Student: How does a nanobody grip a mostly helical surface where acidic side chains lie among leucines, alanines and glycines? The target is an Mce family protein from Gordonia amarae: MLFTGNGDDDEAGRAQALAAATTGVTTMLTADPADAEGFADRVIGTSAGQRRDQLTAARDSLIDAARGLATPSTGNVIVAGLRSDPTDGDAEGSTAQALLVAEASDPELVGSTAQGDRITLSVRLLRTADGWRITGAVPVKAGS

The starting nanobody is: EVQLVESGGGLVQAGGSLRLSCVASGITNGIPFMAWYRQPPGNERDWVATIRSRRTNYADSVKGRFTVSRDNAKNTLYLQMNSLEPEDTATYYCWDLANIIWGQGTLVTVSS

Tutor: It has to cover nonpolar patches while offering partners to the carboxylates it buries. Every structure and effect here is computed, with outcomes resting on a prediction model's rating of the interface. Numbering runs sequentially along each chain, without an antibody scheme.

Student: What does the CDR2 replacement S53T do?

Tutor: The modelled interaction gets much stronger. Binder Ser53 already hydrogen-bonds to target Glu108; threonine keeps that bond and adds one through its backbone. Its branched side chain may steady the loop. This becomes the best design so far.

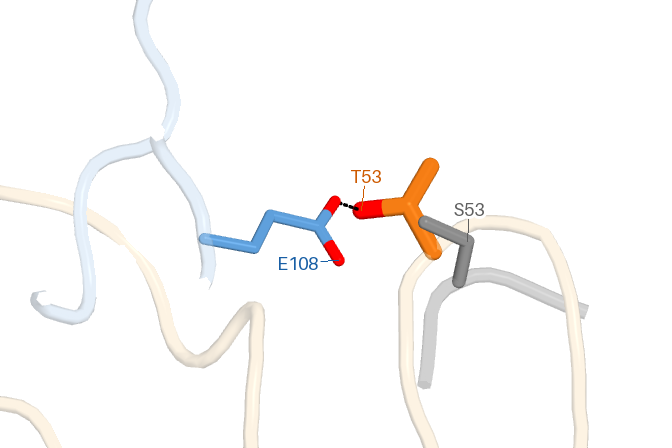
S53T beside target Glu108, with the old side chain gray, the new one orange and target residues blue. Here and below, any dashes link polar atoms that lie close in one sampled model; a bond that most other predictions lack is treated as absent in the text.

Student: And A98V, in CDR3?

Tutor: It is predicted to weaken binding greatly. Alanine rests against target Gly111, while the valine mutant has no reliable placement. Crowding is possible, but no contacts are available to explain it. Alanine stays.

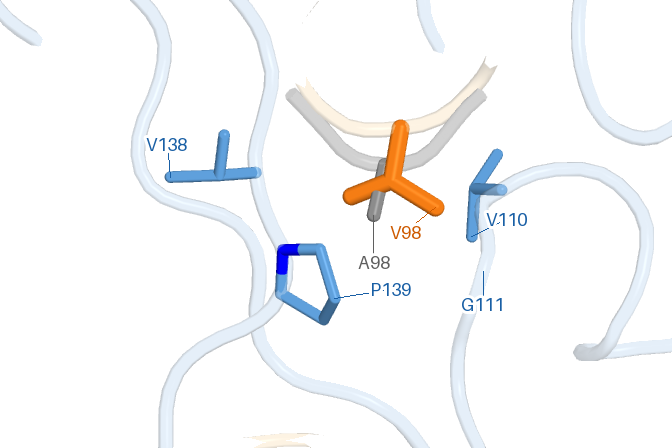
A98V near target Gly111 and Pro139.

Student: How does N29T+L97Q+A98K fare?

Tutor: It is superior by the score, and all three replacements carry forward. Lys98 reaches target Pro139 as well as Gly111, and binder Phe33 gains target Leu109. However, Thr29 gives up asparagine's hydrogen bonds to target Thr113 and Pro139, and Gln97 only grazes the Leu109 that leucine pressed against. No single replacement can take the credit.

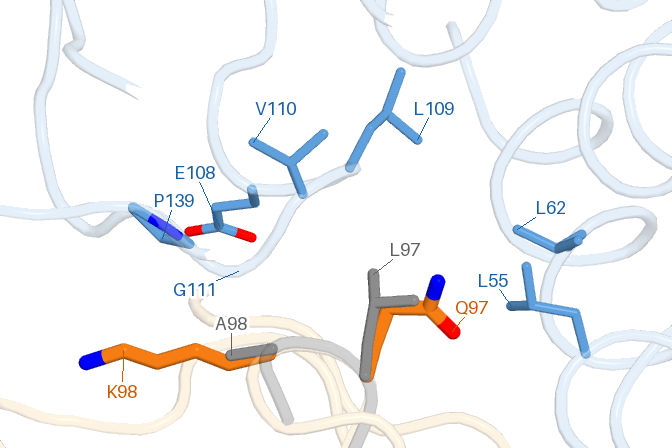
A98K and L97Q near target Leu62, Leu109, Gly111 and Pro139.

Student: What about G30R+R52D+K98G?

Tutor: Far inferior by the score, with no dependable pose. Binder Arg52 forms salt bridges with target Asp106 and Glu108, which aspartate would probably repel. Glycine also removes the side chain at 98, and Arg30 adds bulk near target Thr113, so the cause is not isolated.

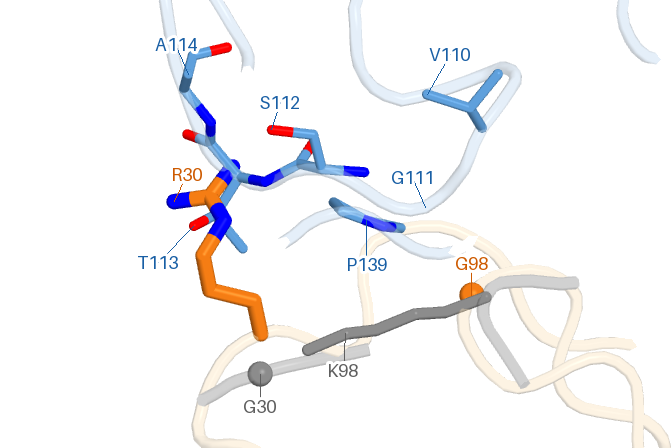
G30R and K98G, laid onto the earlier pose, near target Gly111, Thr113 and Pro139.

Student: P32V+Q97L+N99R?

Tutor: The modelled interaction gets much weaker. Val32 keeps proline's contacts with target Glu108, Gly111 and Thr113, Leu97 regains target Leu109, and Arg99 brushes target Val138. Elsewhere, binder Thr50 loses its hydrogen bond to target Asp64, and binder Trp95 leaves target Gln54. Those losses may matter more than the local changes.

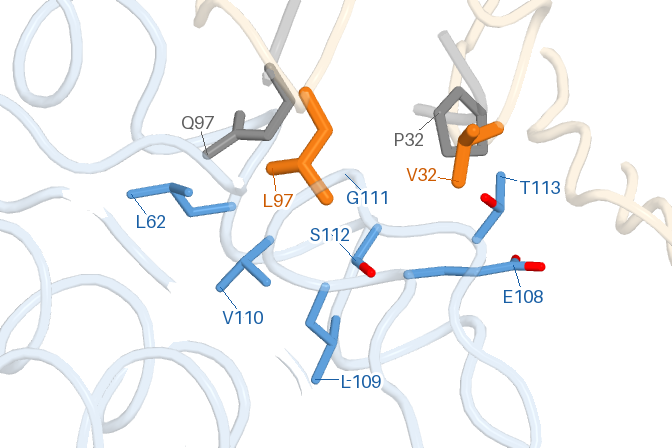
P32V and Q97L near target Glu108, Leu109, Gly111 and Thr113.

Student: What happens with N57S+W95T+I100A?

Tutor: Predicted binding weakens sharply, and the placement becomes uncertain. Binder Asn57 hydrogen-bonds to target Asp64, while Trp95 and Ile100 cover target Gln54 and Leu55. Shrinking all three plausibly leaves too much surface unfilled.

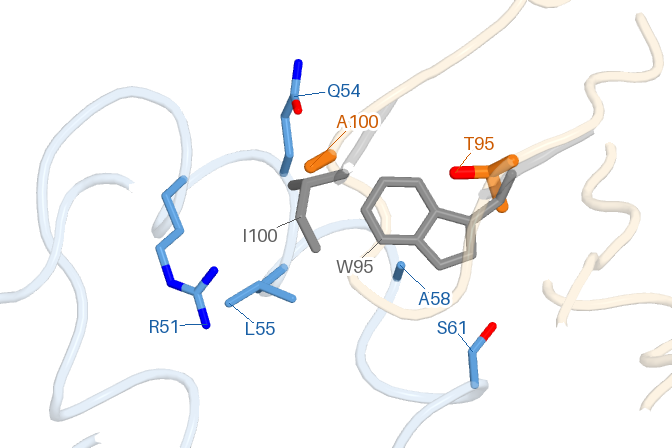
W95T and I100A, laid onto the earlier pose, near target Gln54, Leu55 and Ala58.

Student: And T53A?

Tutor: The modelled interaction is far weaker, without a trustworthy pose. Serine and threonine both offer target Glu108 a hydroxyl and alanine cannot, which suggests that this hydrogen bond matters.

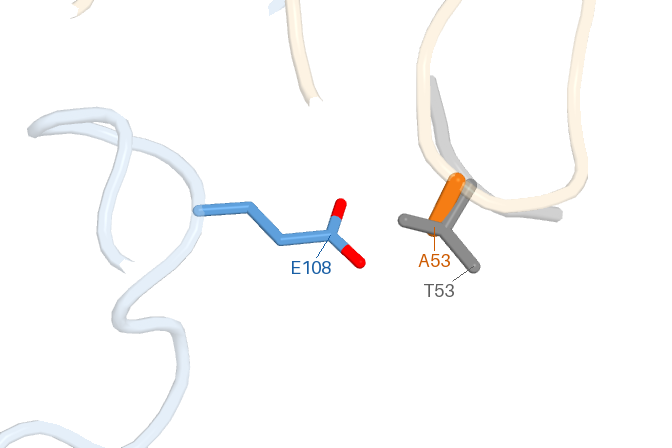
T53A beside target Glu108.

Student: What does F33H do in CDR1?

Tutor: It is much inferior by the score and finds no convincing placement. Phenylalanine lies across target Ser61, Ala65 and Leu109. A smaller, polar ring probably suits this largely nonpolar patch poorly.

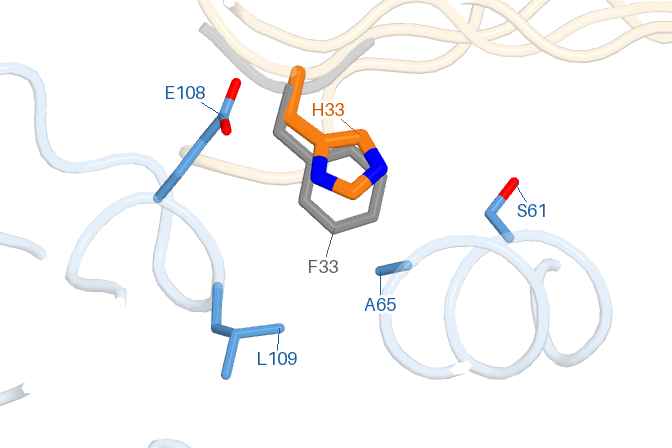
F33H near target Ser61, Ala65 and Leu109.

Student: How about T50I?

Tutor: It is predicted to weaken binding substantially. Isoleucine touches target Asp64 but cannot hydrogen-bond to it as threonine does. The pose shifts, and binder Pro32 loses its packing. Covering a carboxylate with hydrocarbon is the likely cost.

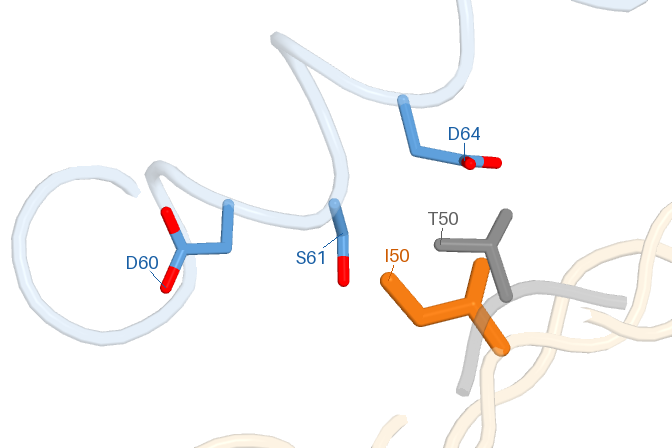
T50I near target Asp60, Ser61 and Asp64.

Student: P32Y+R55T+K98E?

Tutor: Far inferior by the score, with no settled pose. Thr55 cannot make binder Arg55's salt bridge to target Asp64, Glu98 brings negative charge toward an acidic surface, and Tyr32 may crowd target Gly111. Any of these could contribute.

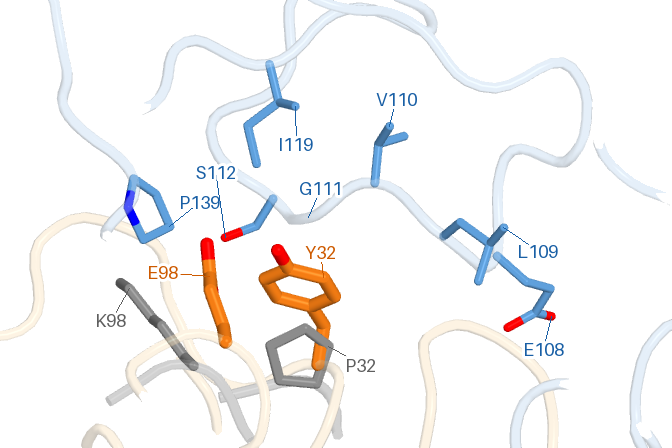
K98E and P32Y near target Glu108, Gly111 and Pro139.

Student: What of F33G+I100L+I101H?

Tutor: The modelled interaction weakens a great deal. Leu100 keeps target Leu55 and trades Gln54 for Arg51, while binder position 101 makes no lasting contact either way. Gly33 gives up all of the ring's packing, making it the likeliest cause.

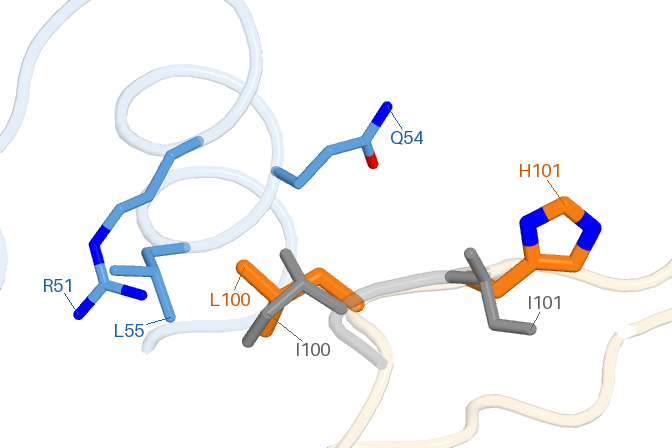
I100L and I101H near target Arg51, Gln54 and Leu55.

Student: And R55I+K98I+I101F?

Tutor: Predicted binding gets much weaker, and no reliable pose emerges. The binder loses two positive charges, including the one paired with target Asp64, and Phe101 adds bulk where there was no steady contact. Lost charge complementarity is one possible explanation.

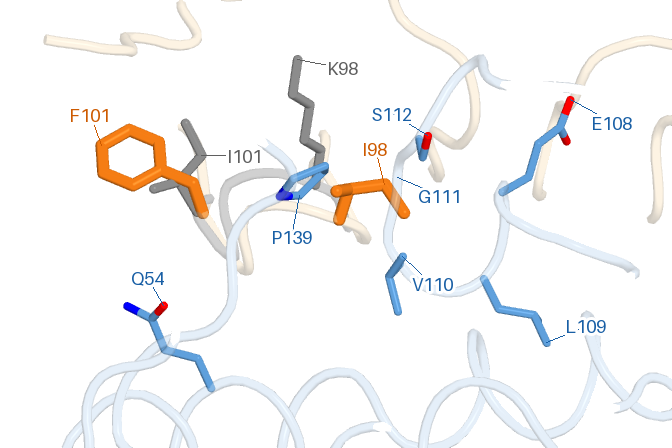
K98I and I101F, laid onto the earlier pose, near target Gln54, Gly111 and Pro139.

Student: How does A35P+R55E+I101T compare?

Tutor: It is greatly inferior by the score, with an uncertain placement. Glu55 would face target Asp64 with a like charge. Binder Ala35 only skims target Ser61, but proline there could distort the nanobody's strand.

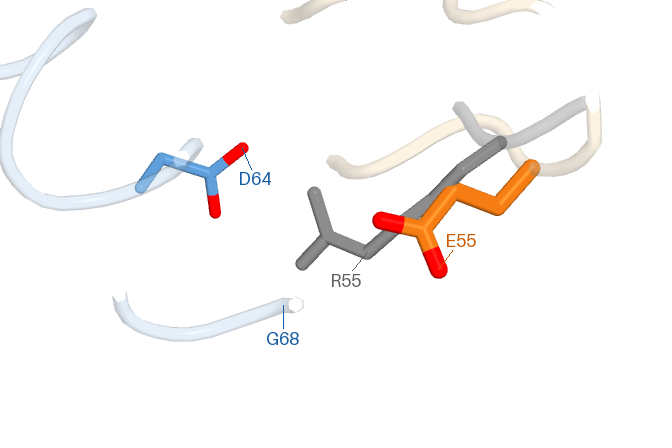
R55E, laid onto the earlier pose, near target Asp64 and Gly68.

Student: T29H+R52M+Q97F?

Tutor: This mutant is predicted to weaken binding severely and lacks a credible pose. Methionine cannot form Arg52's salt bridges to target Asp106 and Glu108. The larger rings at binder positions 29 and 97, where contacts were light, may also interfere.

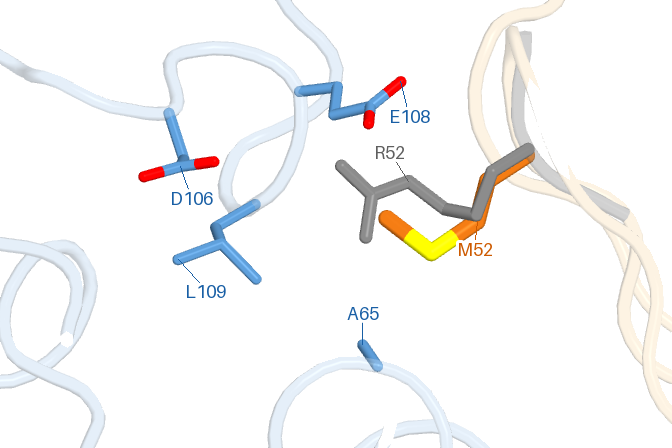
R52M near target Asp106, Glu108 and Leu109.

Student: What about P32V+K98V+I100A?

Tutor: The modelled interaction gets stronger, making this the best design so far. Val32 keeps proline's contacts, Val98 holds target Gly111 but releases Pro139, and Ala100 merely grazes target Gln54 and Leu55. Binder Thr53 now packs against target Glu108, and Gln97 against target Leu62, perhaps reflecting better seating. Each new residue appeared in an earlier, inferior mutant, Val98 as the sole change, so context evidently matters.

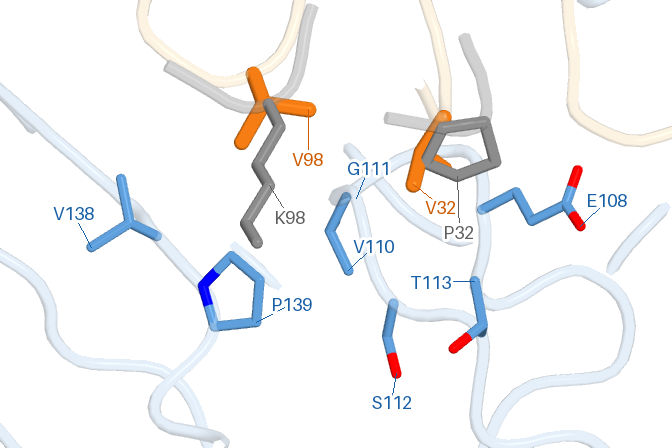
K98V and P32V near target Glu108, Gly111, Thr113 and Pro139.

Student: And G30V+F33I+R55K?

Tutor: It is far inferior by the score. Val30 gains target Thr113, and Lys55 hydrogen-bonds to target Gly68's backbone, which arginine now only brushes. But Ile33 misses target Ser61, the pose shifts, and binder Arg52 loses its salt bridge to target Asp106. The new contacts apparently do not compensate.

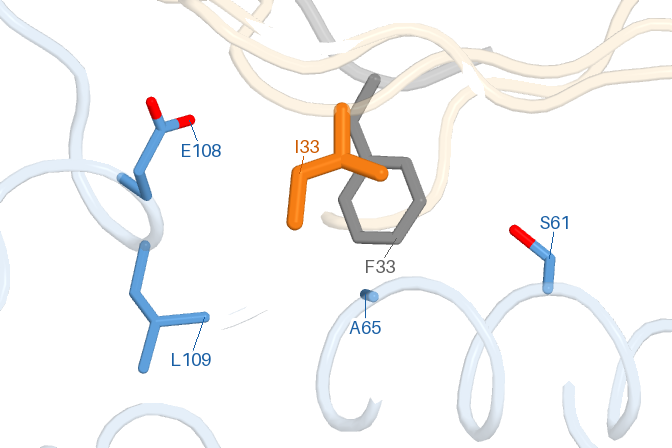
F33I near target Ser61, Ala65 and Leu109.

Student: What does G30V+F33Y+R54F do?

Tutor: Predicted binding weakens markedly. Val30 reaches target Gly111 and Phe54 skims target Glu108, but Tyr33 packs only against target Ala65. Binder Trp47 and Thr50 also lose their contacts with target Asp64. Tyrosine's hydroxyl may disturb the fit, though this mutant cannot isolate that.

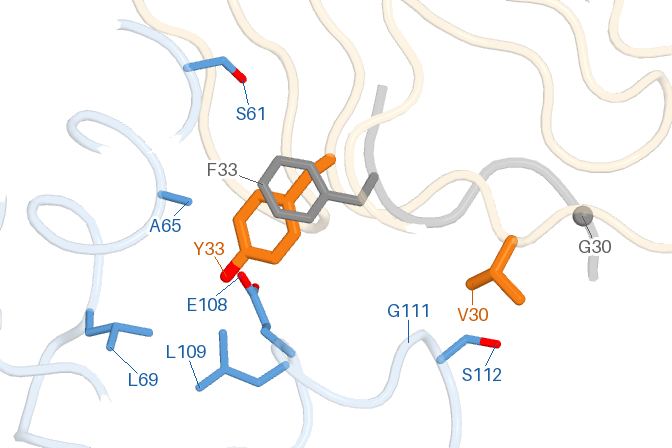
F33Y and G30V near target Ala65, Leu109 and Gly111.

Student: And F33M?

Tutor: The modelled interaction gets weaker. Methionine keeps target Leu109 and reaches Val110 and Gly111, but leaves Ser61 and Ala65. A flexible chain seems less able than phenylalanine's flat, nonpolar ring to span both helices.

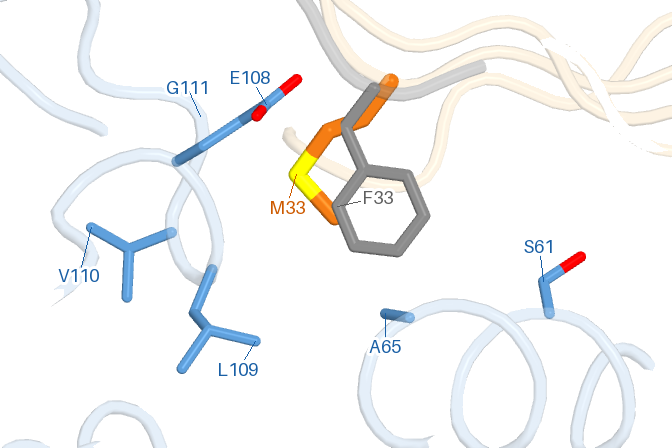
F33M near target Ser61, Ala65, Leu109, Val110 and Gly111.

Student: Which design comes out best overall?

Tutor: The one carrying N29T+P32V+S53T+L97Q+A98V+I100A. It has a confidently predicted interface and is far superior to the start by the score: EVQLVESGGGLVQAGGSLRLSCVASGITTGIVFMAWYRQPPGNERDWVATIRTRRTNYADSVKGRFTVSRDNAKNTLYLQMNSLEPEDTATYYCWDQVNAIWGQGTLVTVSS

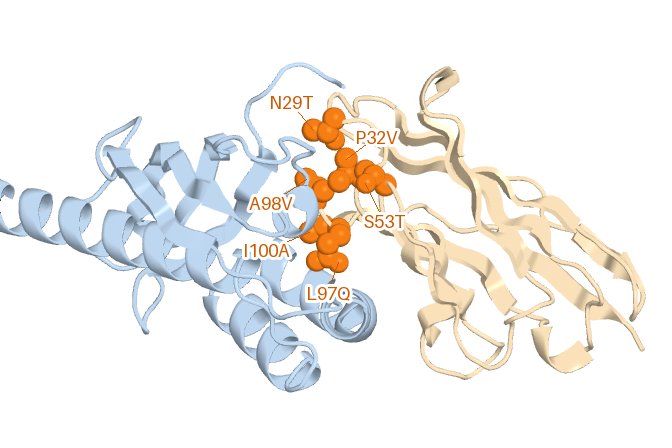
The whole final complex, with the target pale blue, the binder pale orange and side chains that differ from the start as orange spheres.

Student: So what does this target want from a binder?

Tutor: The predictions favor polar partners for its carboxylates: binder Thr50 and Asn57 for target Asp64, Arg52 for target Asp106 and Glu108, and Thr53 for that same glutamate. They also favor phenylalanine at binder position 33, spanning target Ser61, Ala65 and Leu109. Single replacements support positions 33, 50 and 53 most directly.

Binder Tyr37, Trp47, Trp95 and Trp102 line the target helix from Gln54 to Asp64, although only Trp95 is varied, and never alone. Compact valines at binder positions 32 and 98 fit against target Gly111, but their value depends on the accompanying replacements.

The predictions argue against removing the hydroxyls at 50 and 53 or replacing Phe33 and, less directly, against losing Arg52 or bringing acidic side chains to this acidic face.